The target is a sigma-70 family RNA polymerase sigma factor from Sphingobacterium wenxiniae, possibly a single domain of it: MSKMSFVTWSSEEHLIAKELSQLIDQEVDRMPPTMRNVFTMSRNQAMTIKDISLELSLSEQTVKNNISLALNKLKSKFK

The starting binder is a nanobody (VHH): EVQLVESGGGLVQAGGSLRLSCVASGIYFDIFLMAWYRQPPGNERDWVATIYDERTKYADSVKGRFTVSRDNAKNTLYLQMNSLEPEDTATYYCWDQLYQIWGQGTLVTVSS

Structure prediction before any mutation:
Amino acid sequence: MSKMSFVTWSSEEHLIAKELSQLIDQEVDRMPPTMRNVFTMSRNQAMTIKDISLELSLSEQTVKNNISLALNKLKSKFK
Amino acid sequence: EVQLVESGGGLVQAGGSLRLSCVASGIYFDIFLMAWYRQPPGNERDWVATIYDERTKYADSVKGRFTVSRDNAKNTLYLQMNSLEPEDTATYYCWDQLYQIWGQGTLVTVSS
């Protein structure tokens, strides 16, 4: 498809970004509670590993492990 | 905290090449859903290219001239820009879809 100089990739890209956001949110909602809380604090609240560790009373290693597990679950859905 | 830092911008003559880098830092373990955008002076931010998993997509205006790639060992996303045109002049940003964060941008100026 020949695109006109003022069209259309941004509309297409906009729709793709929205679909990805919805899929990510759906997968986050399906995570086990601790994993979901840790990932949401990191992703949406921009909390450091130390901050999350203090807030949830988890070791920093446990926080890191949960973030890694969350990322792996998300990656499996987009393969 | 995850941060994105772009670099590699500068002034280049039309027909030239530049390679942009976007380094992800913090608890970022793997580059897998990231994109490049650009904002021409006085205009809105436009999509340039996306990498998701091992696949890439490009805006029609840059296909064949730009290549996105990554080096997960360095947590770095690249944009190789060849055959640059004055219309490619913009501030280039990287974007991470999972963390929904932007880098600070790097200015590319292409002179005729």
């Amino acid at each position: 498809m020949s695109k006109m100089s003022f069209v259309t990739w941004s509309s297409e890209e906009h729709l793709i970004a929205k679909e990805l956001s919805q899929l990510i949110d759906q997968e986050v909602d399906r995570m086990p509670p601790t994993m979901r809380n840790v990932f949401t604090m990191s992703r949406n609240q921009a909390m450091t590993i130390k901050d999350i560790s203090l807030e949830l009373s988890l070791s920093e290693q446990t926080v890191k492990n949960n973030i890694s597990l969350a990322l792996n679950k998300l990656k499996s859905k987009f393969k | 905290e995850v941060q994105l830092v772009e670099s590699g911008g500068g002034l280049v003559q039309a027909g030239g090449s530049l390679r942009l880098s976007c380094v992800a830092s913090g608890i970022y373990f793997d580059i897998f859903l990231m994109a490049w955008y650009r904002q021409p002076p006085g205009n809105e931010r436009d999509w340039v290219a996306t990498i998701y998993d091992e696949r890439t997509k490009y805006a029609d205006s840059v296909k064949g001239r730009f290549t996105v790639s990554r080096d997960n060992a360095k947590n770095t996303l690249y944009l190789q820009m060849n055959s640059l045109e004055p219309e490619d002049t913009a501030t280039y940003y990287c974007w991470d879809q999972l963390y929904q964060i932007w880098g600070q941008g790097t200015l590319v100026t292409v002179s005729s």

The site is largely helical. In the starting model, the binder's CDR1 lies against target Ile49, Ile67, Ser68, Leu71, Lys75 and Phe78. CDR2 reaches Phe78, CDR3 meets Leu20, Ile24 and Arg43, and the framework touches Glu13. Residues are numbered sequentially along each chain, not by an antibody scheme. All structures and binding outcomes here are computed, and none has been measured.

Each mutant is made from, and compared with, the current lead, initially the starting binder. Substitutions are always in the binder, and the residues they contact are the target's.

In CDR2, Ala59 has no steady contact, while in CDR3, Tyr99 packs on Arg43. Do Ala59 to Thr and Tyr99 to Glu compromise predicted binding?

Result: Yes, they do. The mutant has no reliable pose, so its contacts cannot tell us why. Glutamate could in principle pair with arginine, but it gives up the ring's packing surface.

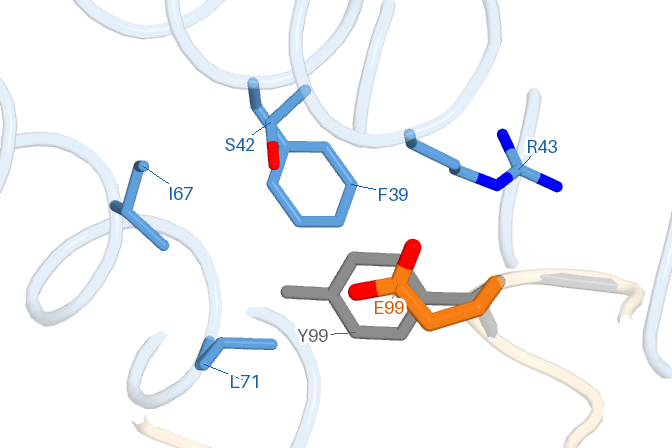
Tyr99 to Glu, overlaid on the earlier pose near Phe39 and Arg43, with the old side chain gray, the new one orange and target residues blue. Only one of the repeated predictions is pictured each time, with dashes for its possible hydrogen bonds; the text goes by what most predictions agree on, which may be fewer bonds.

CDR1's Ile27 packs on Ile49 and Ile67. CDR2's Asp53 grazes Phe78 and Lys79, and CDR3's Gln100 grazes Ser21 and Arg43. Is predicted binding impaired by Ile27 to Phe, Asp53 to Trp and Gln100 to Glu?

Result: Yes, it is impaired. The model cannot place this mutant with confidence. Two added rings may be hard to accommodate, though no single substitution can be blamed.

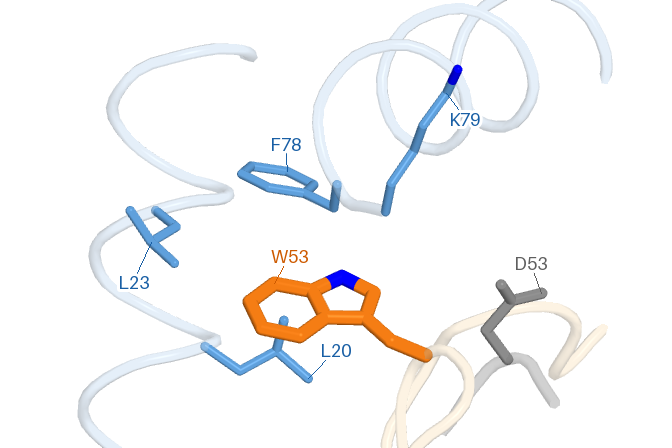
Asp53 to Trp, with target Leu20, Phe78 and Lys79.

Phe32 in CDR1 rests on Lys75 and Phe78. Leu98 in CDR3 packs on Ile24, and its backbone hydrogen-bonds to Arg43. How does a mutant with Phe32 to Ile and Leu98 to Arg compare in predicted affinity?

Result: It falls short of the current lead, and its placement is uncertain. A charged arginine is plausibly a poor substitute for leucine against nonpolar Ile24.

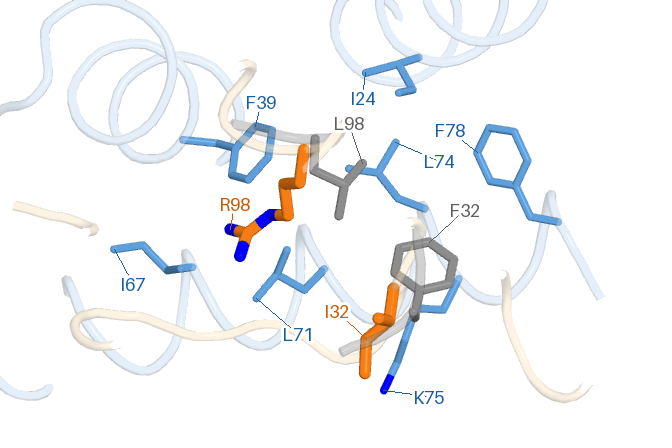
Leu98 to Arg and Phe32 to Ile, overlaid on the earlier pose near Ile24, Lys75 and Phe78.

In what direction would Phe32 to Lys and Tyr99 to Ser move predicted binding, given that the old rings lie on Lys75 and Phe78, and on Arg43, respectively?

Result: Downward. No dependable pose emerges. Two aromatic surfaces are gone, and the new lysine might also be repelled by Lys75.

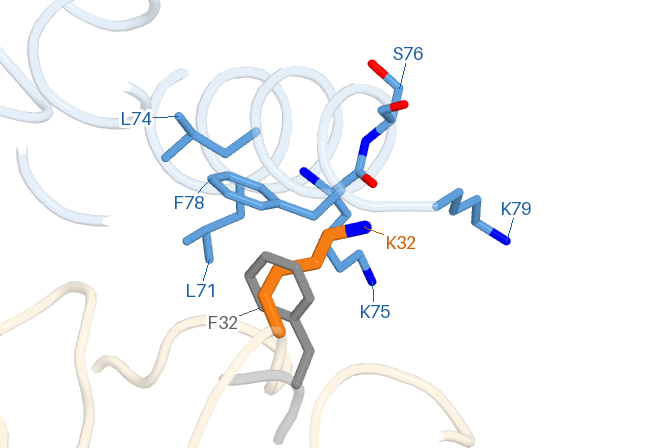
Phe32 to Lys, overlaid on the earlier pose near Lys75, Phe78 and Lys79.

Within CDR1, Asp30 forms a salt bridge with Lys75, Phe32 packs on Lys75 and Phe78, and Leu33 also packs on Phe78. With Asp30 to Ser, Phe32 to Leu and Leu33 to Gly, is the prediction better, worse or a tie?

Result: Worse. The binding arrangement is unresolved. All three side chains shrink, which may leave too little to cover Phe78.

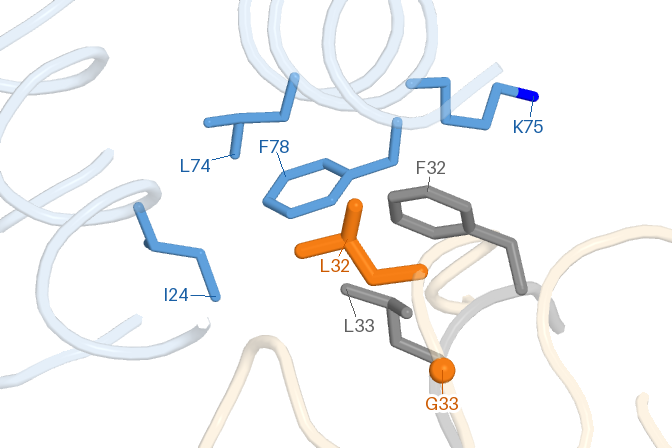
Phe32 to Leu and Leu33 to Gly, overlaid on the earlier pose near Lys75 and Phe78.

CDR3's Gln97 packs on Leu20, its neighbour Leu98 meets Ile24 and Arg43, and Phe32 lies on Lys75 and Phe78. After Phe32 to Leu, Gln97 to Tyr and Leu98 to Asp, how well is the nanobody expected to bind?

Result: Probably less well than before. There are no trustworthy contacts to inspect, but putting a carboxylate against a hydrocarbon surface is generally costly.

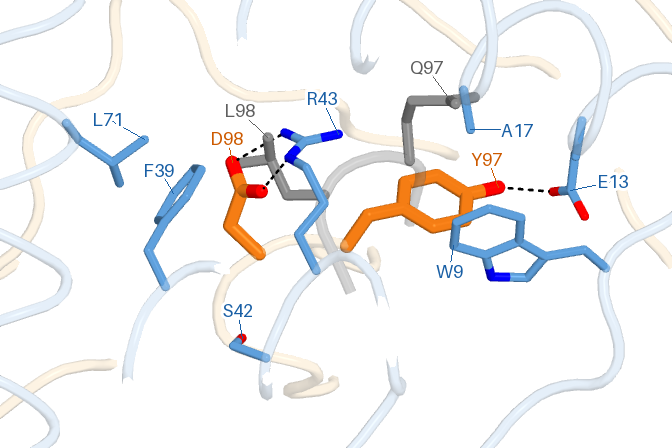
Leu98 to Asp and Gln97 to Tyr, with target Phe39, Arg43 and Leu71.

Leu98 packs on Ile24, and both it and Tyr99 contact Arg43. Do Leu98 to Phe and Tyr99 to Arg compromise modelled binding?

Result: Yes, it is compromised, and the docking is uncertain. The new arginine could repel Arg43, or the phenylalanine could fit poorly.

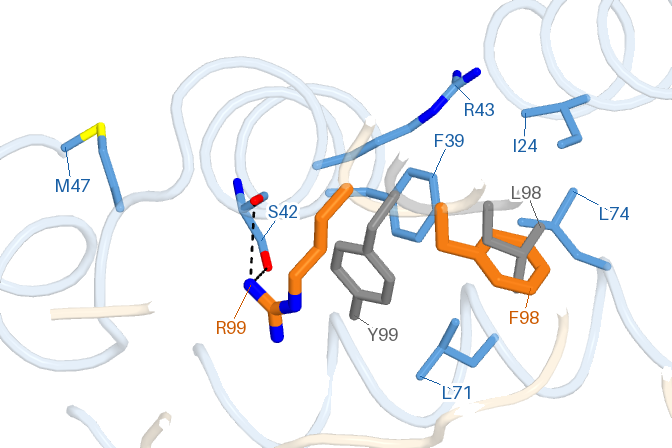
Leu98 to Phe and Tyr99 to Arg, with target Ile24, Phe39 and Arg43.

CDR2's Arg55 hydrogen-bonds to the backbone of Phe78, the residue that Phe32 packs on along with Lys75. Is predicted binding impaired by Phe32 to Ser and Arg55 to Lys?

Result: Yes, and the model finds no convincing placement. Lysine keeps the charge at position 55, but serine offers little of the old ring's surface, a possible cause.

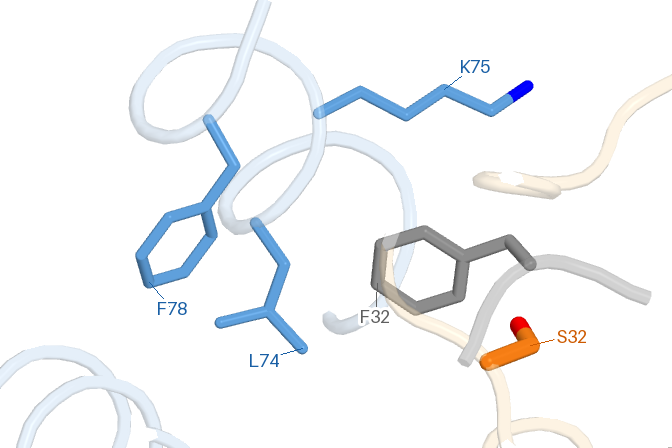
Phe32 to Ser, with target Leu74, Lys75 and Phe78.

Along CDR3, Leu98 meets Ile24 and Arg43, Tyr99 lies on Arg43, and Gln100 brushes Ser21 and Arg43. How does predicted affinity compare after Leu98 to Ser, Tyr99 to Trp and Gln100 to Gly?

Result: It falls below that of the current lead, with the pose left in doubt. Serine loses nonpolar bulk and glycine may loosen the loop, but these effects cannot be separated.

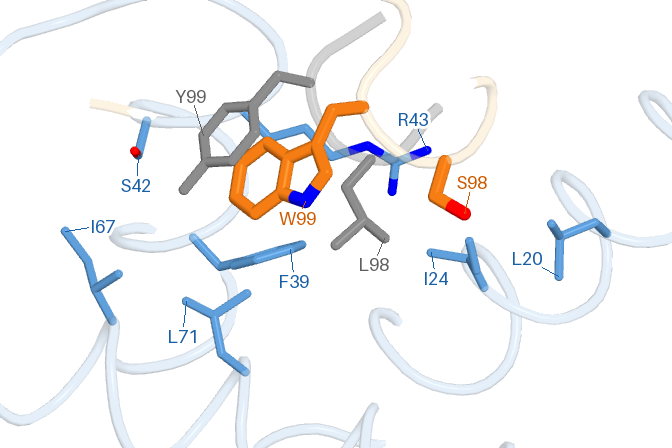
Tyr99 to Trp and Leu98 to Ser, with target Ile24, Phe39 and Arg43.

CDR1's Phe29 packs on Ile67, Ser68 and Leu71. Phe32 covers Lys75 and Phe78, and Arg55 bonds to the Phe78 backbone. Which way would Phe29 to Tyr, Phe32 to Arg and Arg55 to Tyr move computed binding?

Result: Downward, with no credible pose. The substitutions add polar groups at two packing positions, which may disturb both.

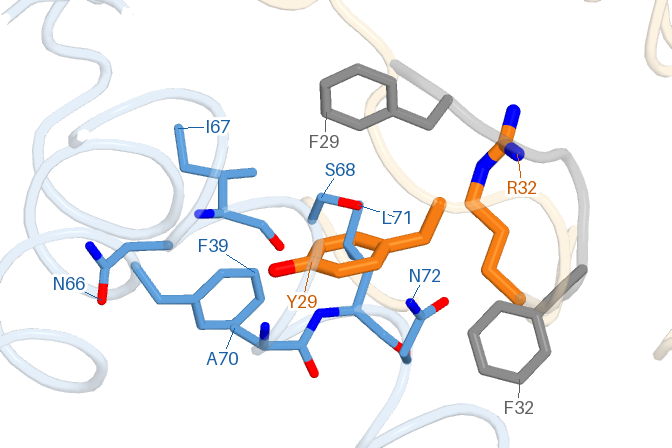
Phe29 to Tyr and Phe32 to Arg, overlaid on the earlier pose near Ile67, Ser68 and Leu71.

Ile27 lies on Ile49 and Ile67, Leu33 on Phe78, and Leu98 on Ile24, with its backbone bonded to Arg43. Are Ile27 to Trp, Leu33 to Phe and Leu98 to Asp together predicted to be better, worse or a tie?

Result: Worse. The model settles on no clear arrangement. Larger CDR1 rings may crowd the site, and aspartate again removes a nonpolar side chain at 98.

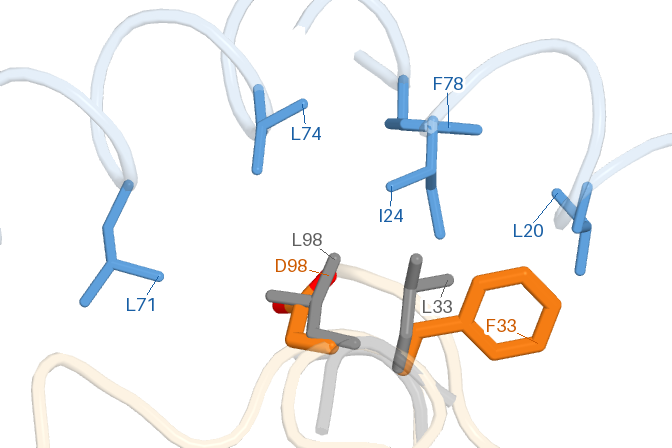
Leu98 to Asp and Leu33 to Phe, overlaid on the earlier pose near Ile24 and Phe78.

Ile27 packs on Ile49 and Ile67, and Leu98 on Ile24. How well should the nanobody bind after Ile27 to Ser and Leu98 to Phe?

Result: Probably less well, by the prediction. The pose is too uncertain to show whether lost bulk at 27 or added bulk at 98 matters more.

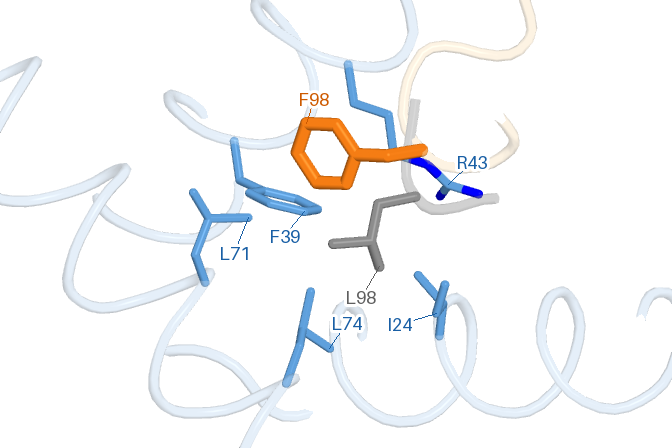
Leu98 to Phe, with target Ile24, Phe39 and Leu71.

Asp53 only skims Phe78 and Lys79, and Gln100 only skims Ser21 and Arg43. Do Asp53 to Gly and Gln100 to Arg compromise predicted binding?

Result: They don't; they strengthen it, and this mutant becomes the current lead. Gly53 lightly touches Phe78, while Arg100 sits close to the like-charged Arg43. These contacts do not explain the gain, though glycine might let CDR2 bend more comfortably.

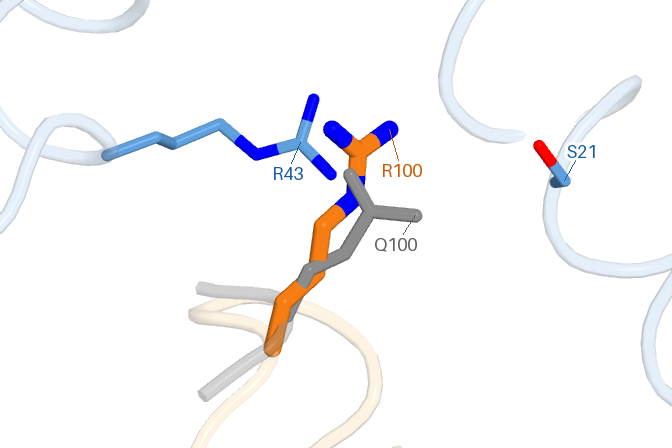
Gln100 to Arg, with target Ser21 and Arg43.

In this lead, Arg55 just reaches Lys79, and Leu98 packs on Ile24 and Phe39. Is predicted binding impaired by Arg55 to Met and Leu98 to Phe?

Result: Yes, so the lead stays. Met55 has no steady contact. Phe98 packs on Ile24, Leu71, Leu74 and Lys75, and its backbone hydrogen-bonds to Arg43. Despite that reach, every mutant with Phe98 has lost ground, hinting that leucine's shape fits better, although the substitution is never tested alone.

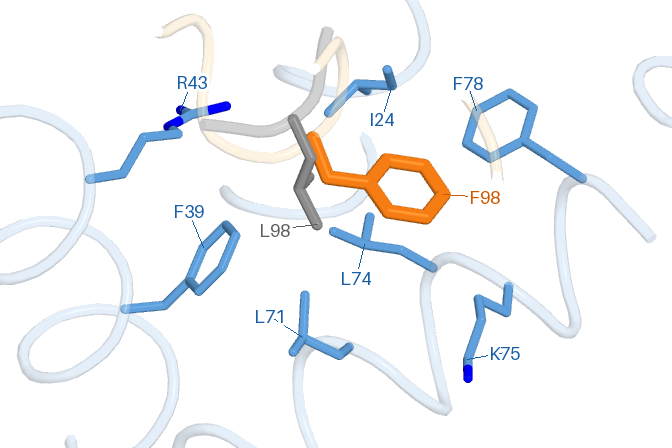
Leu98 to Phe, with target Ile24, Leu71, Leu74 and Lys75.

Asp30 forms its salt bridge with Lys75, while in CDR2, Tyr52 packs on Leu20 and Lys57 on Ile16. How does a mutant with Asp30 to Gln, Tyr52 to Trp and Lys57 to Arg compare in predicted affinity?

Result: It outperforms the current lead and replaces it. Trp52 keeps Leu20 and adds a hydrogen bond to the Phe78 backbone. Gln30 merely brushes Lys75, and Arg57 brushes Glu13 and Ile16. The pose shifts, bringing binder Ile27 onto Lys64, Tyr28 onto Ser68 and Phe32 onto Lys79. The added packing and hydrogen bond may together outweigh the lost salt bridge.

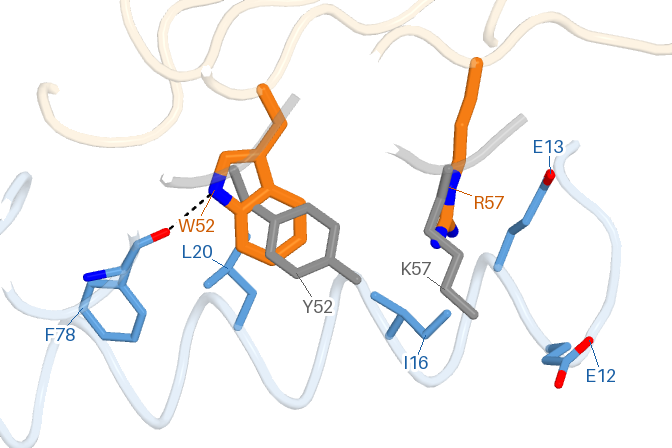
Tyr52 to Trp and Lys57 to Arg, with target Ile16, Leu20 and Phe78.

Arg57 has only those glancing contacts with Glu13 and Ile16. Tyr99 now packs on Phe39, Ser42, Arg43 and Leu71, and hydrogen-bonds to Ser42. In what direction would Arg57 to Phe and Tyr99 to Phe move predicted binding?

Result: Upward, and both are carried forward. Phe57 has no steady contact, while Phe99 packs on Phe39, Ile67 and Leu71. As the pose shifts, binder Leu98 gains Leu71, Ile101 gains Gln45, and Arg100 loses a hydrogen bond to Ser21. Without a hydroxyl to satisfy, the ring at 99 may settle more readily among nonpolar residues.

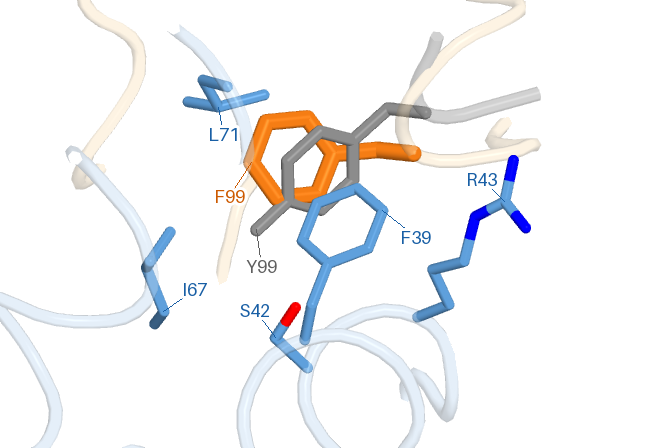
Tyr99 to Phe, with target Phe39, Ser42, Ile67 and Leu71.

Trp52 packs on Leu20 and Phe78 and bonds to the Phe78 backbone, while Phe99 sits among Phe39, Ile67 and Leu71. With Trp52 to Tyr and Phe99 to Tyr, is the prediction better, worse or a tie?

Result: Far worse, so the lead stands. Tyr52 keeps the same contacts, but Tyr99 only grazes Ser42 and Arg43. In the shifted pose, binder Tyr28 gains Ile67, Phe32 gains Leu74 and Leu33 gains Ser21, while Ile27 loses Lys64, Phe32 loses Lys79 and Leu98 loses Leu71. The lost packing at 99 seems the likelier cause, though position 52 may contribute.

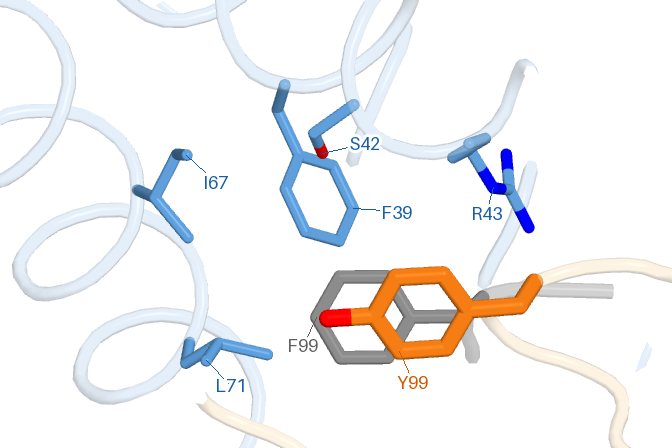
Phe99 to Tyr, with target Phe39, Ser42, Arg43 and Leu71.

Neither Tyr28 in CDR1 nor Phe57 in CDR2 steadily touches the target in the current lead. After Tyr28 to Pro and Phe57 to Arg, how well is the nanobody expected to bind?

Result: Probably far less well. Pro28 packs on Ile67 and Ser68, and Arg57 makes no steady contact. The pose shifts and binder Phe99 loses Ile67. Proline may reshape CDR1 at the expense of CDR3's fit, but the contacts leave so large a drop mostly unexplained.

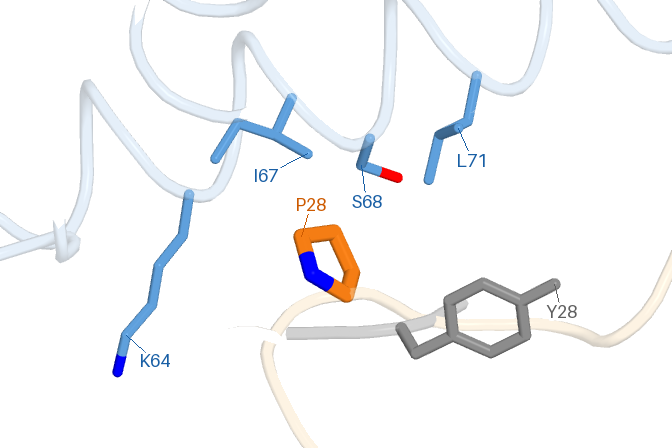
Tyr28 to Pro, with the earlier binder overlaid on the new pose near Ile67 and Ser68.

The best design overall therefore carries Asp30 to Gln, Tyr52 to Trp, Asp53 to Gly, Lys57 to Phe, Tyr99 to Phe and Gln100 to Arg. It is predicted to bind far better than the start, with a confidently modelled interface: EVQLVESGGGLVQAGGSLRLSCVASGIYFQIFLMAWYRQPPGNERDWVATIWGERTFYADSVKGRFTVSRDNAKNTLYLQMNSLEPEDTATYYCWDQLFRIWGQGTLVTVSS

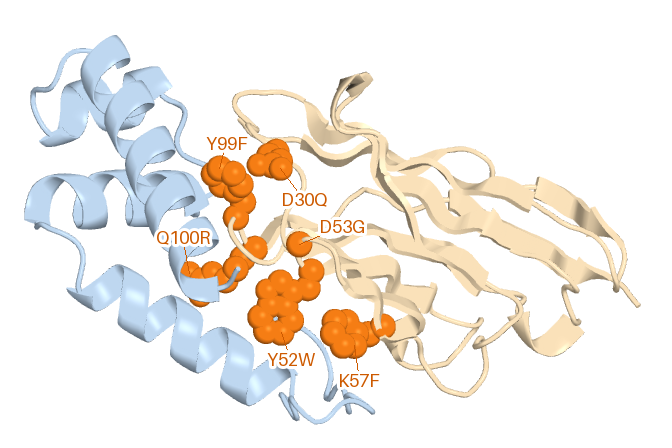
The final complex, with the target pale blue, the binder pale orange and side chains that differ from the start as orange spheres.

The predictions favor a binder that covers this target's nonpolar patches with well-fitting side chains. In CDR3, that means leucine at 98 against target Ile24, Leu71 and Leu74, and phenylalanine at 99 against Phe39, Ile67 and Leu71. Around target Phe78, they favor phenylalanine at binder position 32, which also packs on Lys75 and Lys79, and tryptophan at 52, which joins Leu33 on target Leu20 and hydrogen-bonds to the Phe78 backbone.

Polar contacts support this packing. The backbones of binder Gln97 and Leu98 hydrogen-bond to target Arg43, and Gln97 also bonds to Ser21. Binder Arg100 forms a salt bridge with Asp25, which may offset its closeness to Arg43. The starting salt bridge to Lys75 appears dispensable.

The predictions argue against charged or small residues at binder positions 32, 98 and 99, phenylalanine at 98, restoring both tyrosines at 52 and 99, and pairing Pro28 with Arg57. Because every mutant combines substitutions, these preferences remain inferences about the individual positions.